User: What surface does this nanobody cover on its target, an orotate phosphoribosyltransferase?
Target sequence: MRRGIDLLSENRLRLSREEALAELRADIVRAAYVEGDFVFASGLRRGYYFDKYLFETRPAILRRLARFLAELVPEGTERLVAPALGAVALGTAISLESGLPLAIVRPDPEPGSPRAIEGELYAGENVALIEDVVVTGGRALRAISRVREAGANARHAVAVLDRREGAEERFAEHSASYAYLFTPEDLGID
Starting nanobody: QVQLQESGGGLVQPGGSLRLSCAASGFTFSSRDMRWYRQAPGEEREFVAFISSKGSVTNYADSVKGRFTISRDNGKNTLYLQMNSLKPEDTAVYFCVALLLGGRRSWGQGTQVTVSS

Model: It covers a patch of helices, loops and a short strand. The target offers acids (E71, E168, E169, E185, D186), arginines (R17, R25, R164) and hydrophobic side chains (L21, Y180, F182). The nanobody meets them with all three CDR loops and part of its framework, numbered sequentially here rather than by an antibody scheme. All structures and binding effects are model predictions, so experiments might show otherwise.

User: What do S52I and V57T do to the binder?

Model: This design ranks better and becomes the baseline. In CDR2, S52 rests against target R164, whereas I52 only grazes it, and T57 loses valine's faint touch there. Binder S53 gains a hydrogen bond to R164, while binder D33 loses one to target Y180. The new bond may help, but these contacts don't clearly explain the gain.

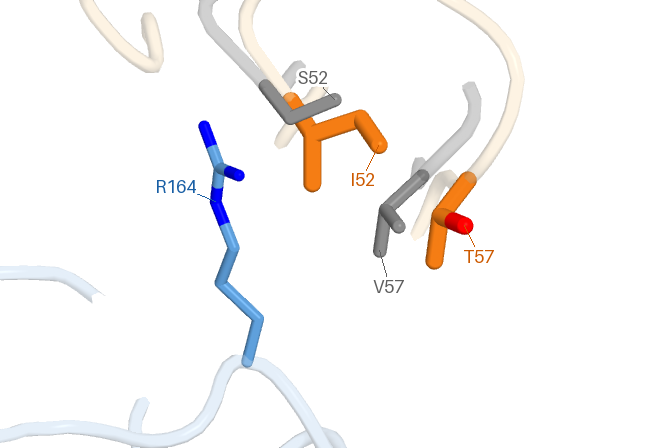
S52I and V57T near target R164, with old side chains gray, new ones orange and target residues blue. These views use one predicted model apiece and draw its polar contacts as dashes; only those that persist from model to model count as bonds in the text.

User: How about L99N with L101M in CDR3?

Model: Predicted binding is weaker, so the baseline stays. L99 lies against target Y180, and N99 hydrogen-bonds to it instead. M101 keeps leucine's contacts with target F182 and D186 and also reaches L21. A polar bond may be a poor trade for hydrophobic contact with the ring, though either swap could be responsible.

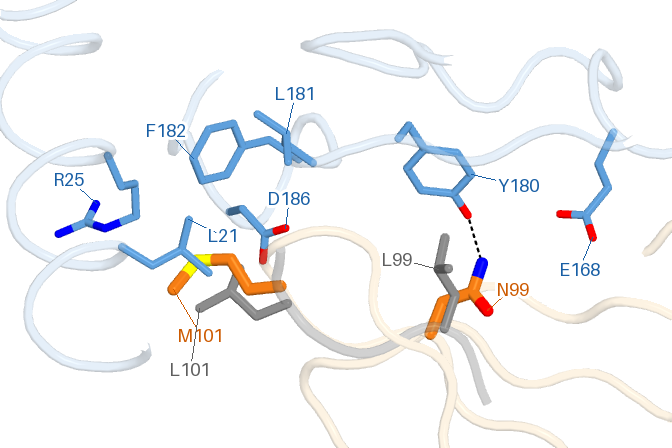
L99N and L101M with target L21, Y180, F182 and D186.

User: And I52S with R104S?

Model: That design ranks far worse. Serine 52 settles against target R164 again, and binder D33 regains its bond to target Y180. In CDR3, however, R104 lies along target R17, despite their shared charge, and forms a salt bridge with E71. S104 only brushes R17. Losing the bridge is a likely cost, though the reversal at 52 may contribute.

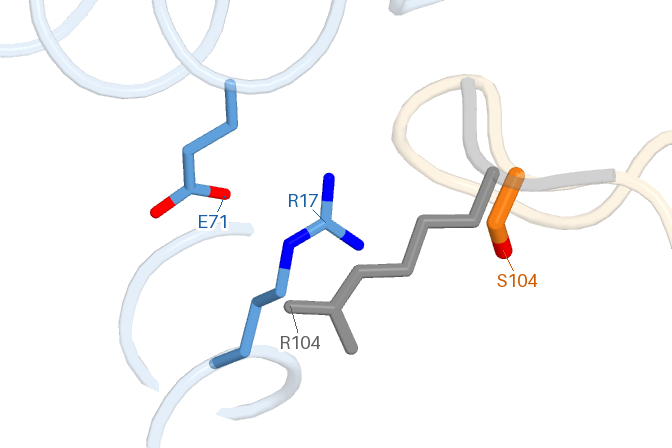
R104S with target R17 and E71.

User: What happens with R104F and R105F?

Model: The pair is computed to be highly unfavorable. In the baseline, these CDR3 arginines form salt bridges with target E71 and E168 respectively, and R105 also bonds to the backbone of target Y178. Phenylalanine can supply neither charge nor side-chain hydrogen bonds. The variant has no reliable placement, so its new contacts are unknown.

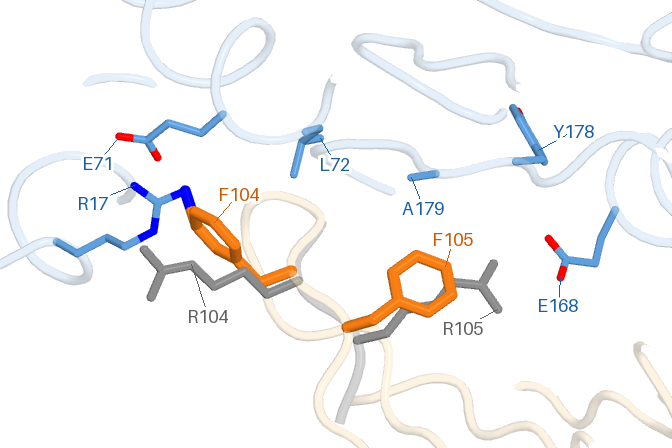
R104F and R105F with target R17, E71, E168 and Y178.

User: What about D33E and L99E?

Model: Predicted binding is much weaker. D33 in CDR1 pairs with target R164, and glutamate keeps the charge but lengthens the reach. E99 replaces the leucine against target Y180 with an acid, near an already acidic surface. That seems the harsher change, but the binding position is too uncertain to tell.

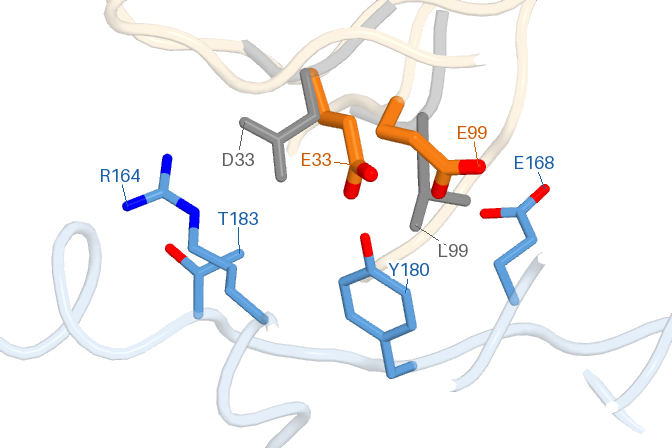
D33E and L99E laid onto the earlier design's pose, with target R164, E168 and Y180.

User: How do S30D and S31R fare in CDR1?

Model: This design is predicted to bind more tightly and becomes the baseline. Both serines only skim target E185, as does the new D30. R31 forms a salt bridge with E185, although it also comes near the positive target R25. The bridge plausibly outweighs that repulsion, but a contribution from D30 can't be excluded.

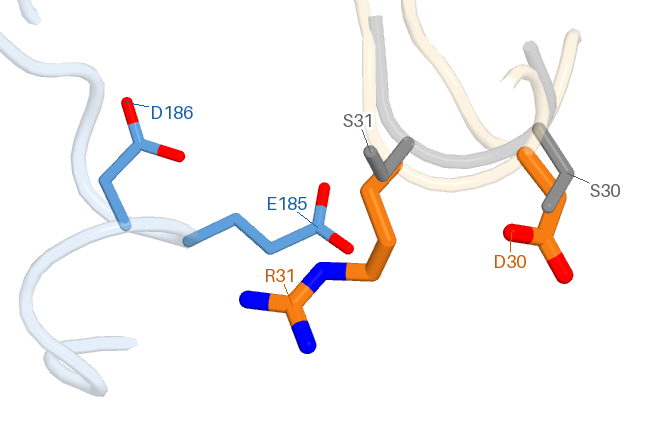
S30D and S31R with target E185 and D186.

User: What do L101K and R104I give?

Model: They underperform badly in silico, and the baseline stands. Binder L101 now nestles against target L21, F182 and D186. Lysine would bring a charge into that partly hydrophobic spot, while isoleucine at 104 cannot pair with target E71. Both are plausible costs, though no dependable complex emerges.

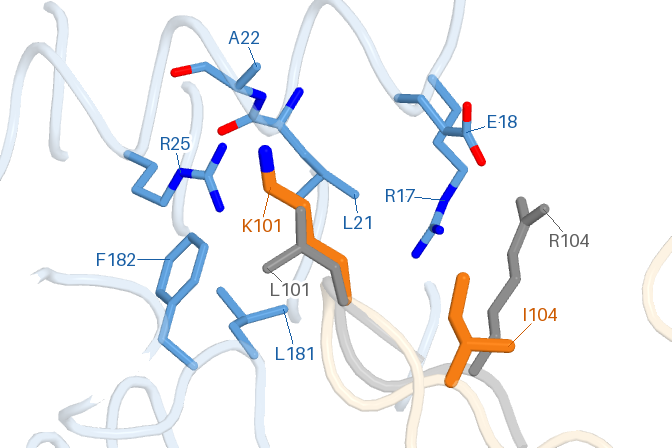
L101K and R104I laid onto the earlier design's pose, with target R17, L21, R25 and F182.

User: And G103L with R104M?

Model: The design ranks much worse, with its placement unresolved. Binder G103 makes a backbone-to-backbone hydrogen bond with target Y180. Glycine allows close approaches and unusual backbone angles, which leucine might obstruct. Methionine at 104 keeps much of arginine's length but lacks the charge for target E71.

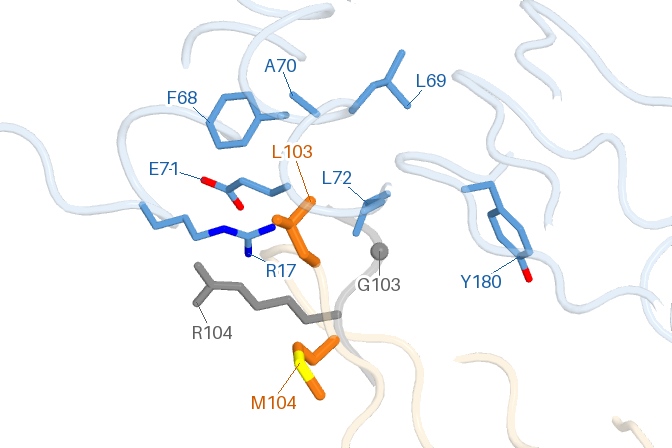
G103L and R104M laid onto the earlier design's pose, with target R17, E71 and Y180.

User: What is the effect of R35S and N59D?

Model: Much weaker binding is predicted. R35 in CDR1 leans on target E168, forms a salt bridge with it and hydrogen-bonds to Y180. Serine is short and neutral. In CDR2, N59 touches target E169, so aspartate would put acid beside acid. The design probably loses attraction and adds repulsion, although its geometry is uncertain.

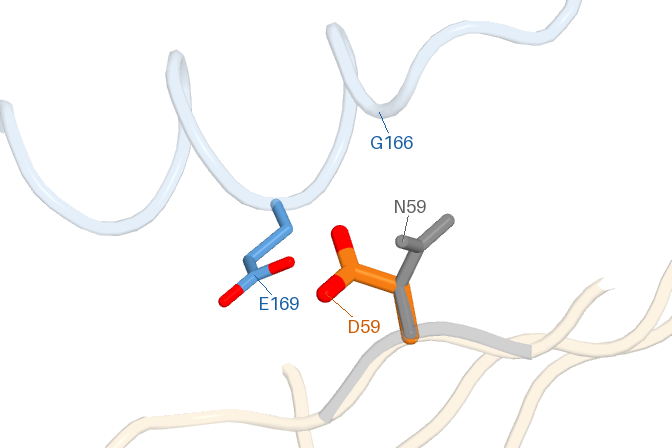
N59D laid onto the earlier design's pose, with target G166 and E169.

User: How does L101R with R104Y compare?

Model: It falls far behind the baseline in silico, without a trustworthy binding position. Arginine would replace the leucine beside target L21 and F182, bringing positive charge toward target R17 and R25. Tyrosine at 104 can donate a hydrogen bond but cannot reproduce the salt bridge with target E71.

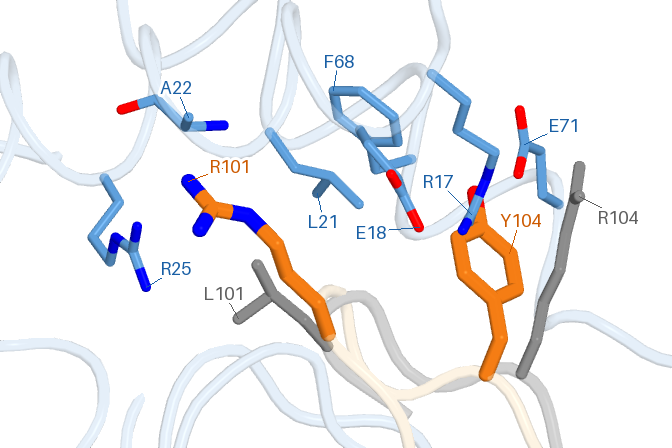
L101R and R104Y laid onto the earlier design's pose, with target R17, L21, R25 and E71.

User: What about R35G and S53Y?

Model: These swaps are computed to be strongly unfavorable. Glycine removes the side chain that binds target E168 and Y180. In CDR2, the small S53 hydrogen-bonds to both target R164 and E185, and tyrosine would carry its hydroxyl much farther out. Either change could disrupt the fit, and the predictions leave the new arrangement unclear.

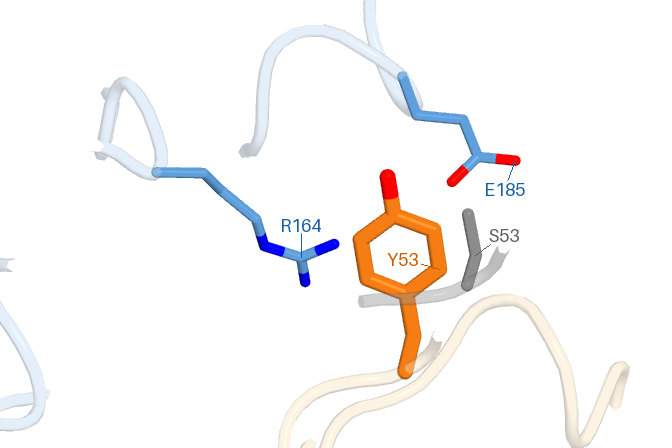
S53Y with target R164 and E185.

User: And I52P with G102V?

Model: The design is predicted to bind far more weakly and cannot be placed reliably. In the current baseline, I52 rests against target R164, and proline could distort CDR2. In CDR3, the backbone of G102 hydrogen-bonds to target R17 and to the backbone of L181. Branched valine may hinder that close approach.

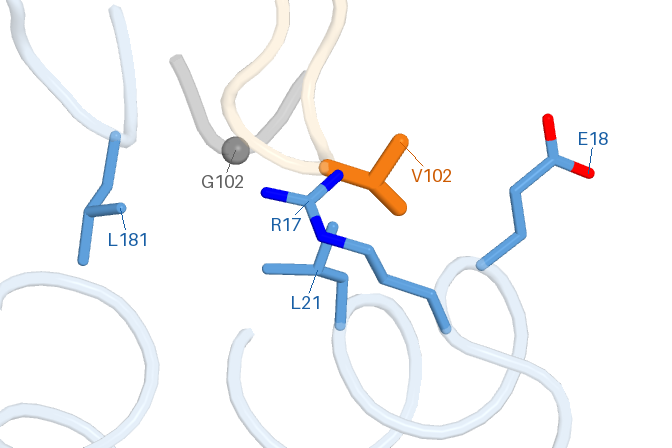
G102V laid onto the earlier design's pose, with target R17, L21 and L181.

User: What comes of L99Y and G102W?

Model: Together they rank far worse. Tyrosine could in principle stack on target Y180, where L99 sits, but it needs more room. Tryptophan puts the largest side chain where G102 bonds to target R17 and L181. Crowding is a reasonable guess, with no credible complex to confirm it.

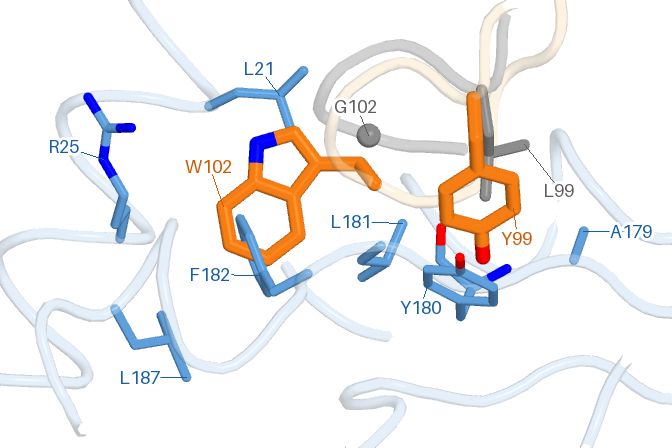
L99Y and G102W laid onto the earlier design's pose, with target L21, Y180, L181 and F182.

User: How do I52S and S53D turn out?

Model: Predicted binding is far weaker. Position 52 loses its contact with target R164. D53 replaces serine's hydrogen bonds with a salt bridge to R164, but sits near the negative target E185. Binder R35 also loses its bond to target Y180 and its snug fit against E168, and new contacts from binder D33, F50 and L101 apparently don't compensate. A neutral hydroxyl may suit a site between opposite charges better than an acid does.

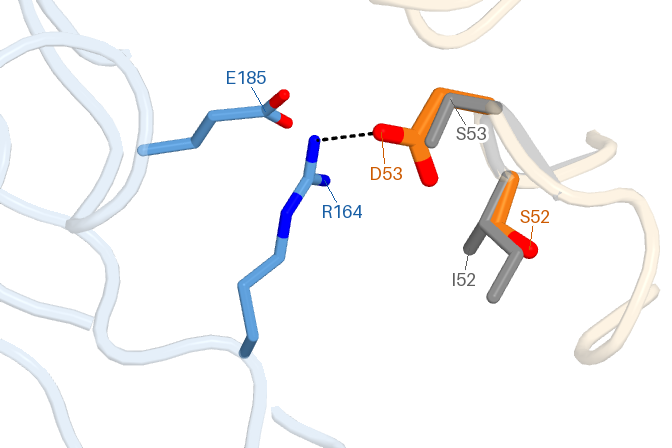
I52S and S53D with target R164 and E185, the old binder laid onto the new pose.

User: What about R31S with L99S?

Model: This design underperforms by a wide margin in silico. Neither serine keeps a lasting hold on the target, so the salt bridge to E185 and the hydrophobic contact with Y180 both go. Binder R35, Y37 and F47 also lose contacts around target E168 and E169, while binder D33 and F50 gain some. The direct losses could explain the drop, but their shares can't be separated.

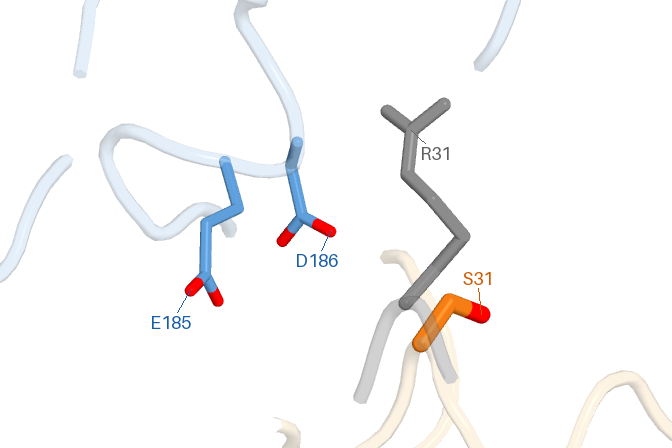
R31S with target E185 and D186.

User: And G102D with R104L?

Model: The result ranks much worse, and its position on the target is uncertain. Aspartate might seem a partner for target R17, but G102 binds that residue and L181 through its backbone, where there may be little room for a side chain. Leucine at 104 also forfeits the salt bridge with target E71.

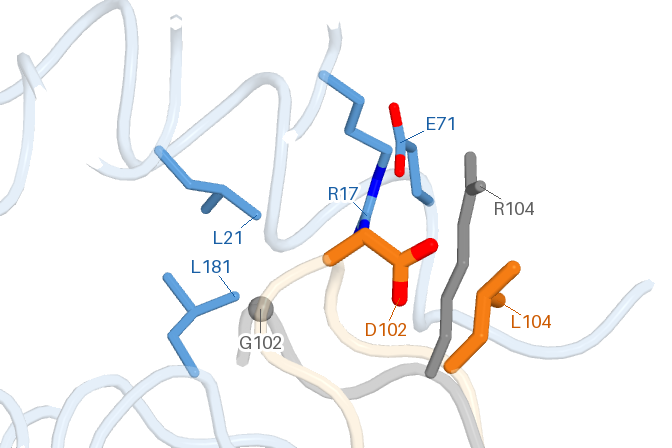
G102D and R104L laid onto the earlier design's pose, with target R17, E71 and L181.

User: Which design is best overall?

Model: The one carrying S30D, S31R, S52I and V57T. It ranks far better than the start, and its interface is predicted with confidence.
Final nanobody: QVQLQESGGGLVQPGGSLRLSCAASGFTFDRRDMRWYRQAPGEEREFVAFIISKGSTTNYADSVKGRFTISRDNGKNTLYLQMNSLKPEDTAVYFCVALLLGGRRSWGQGTQVTVSS

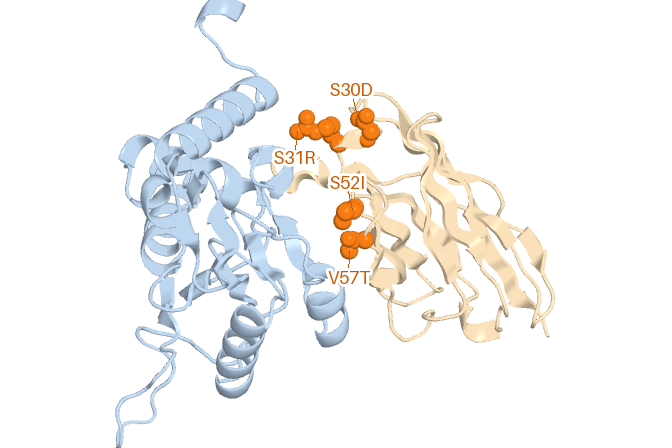
The final complex, with the target pale blue, the binder pale orange and side chains that differ from the start as orange spheres.

User: So what does this target want from a binder?

Model: The predictions favor arginines facing its acids: binder R31 at E185, R32 at D186, R35 and R105 at E168, and R104 at E71. Target R164 is met by the short acid of binder D33, with I52 alongside and the small, neutral S53 linking it to E185. Framework Y37, F47 and K65 support the contact around target E168 and E169.

In CDR3, they favor leucine at 99 against target Y180, leucine at 101 against L21 and F182, and glycines at 102 and 103, whose backbones bond to target L181 and Y180.

They disfavor designs that remove those arginines, enlarge the glycines, put polar or charged groups in place of the leucines, or set acids beside target E169 or E185 from positions 59 and 53. Because the swaps come in pairs, these preferences are inferences, best supported where a pattern repeats, as at binder position 104.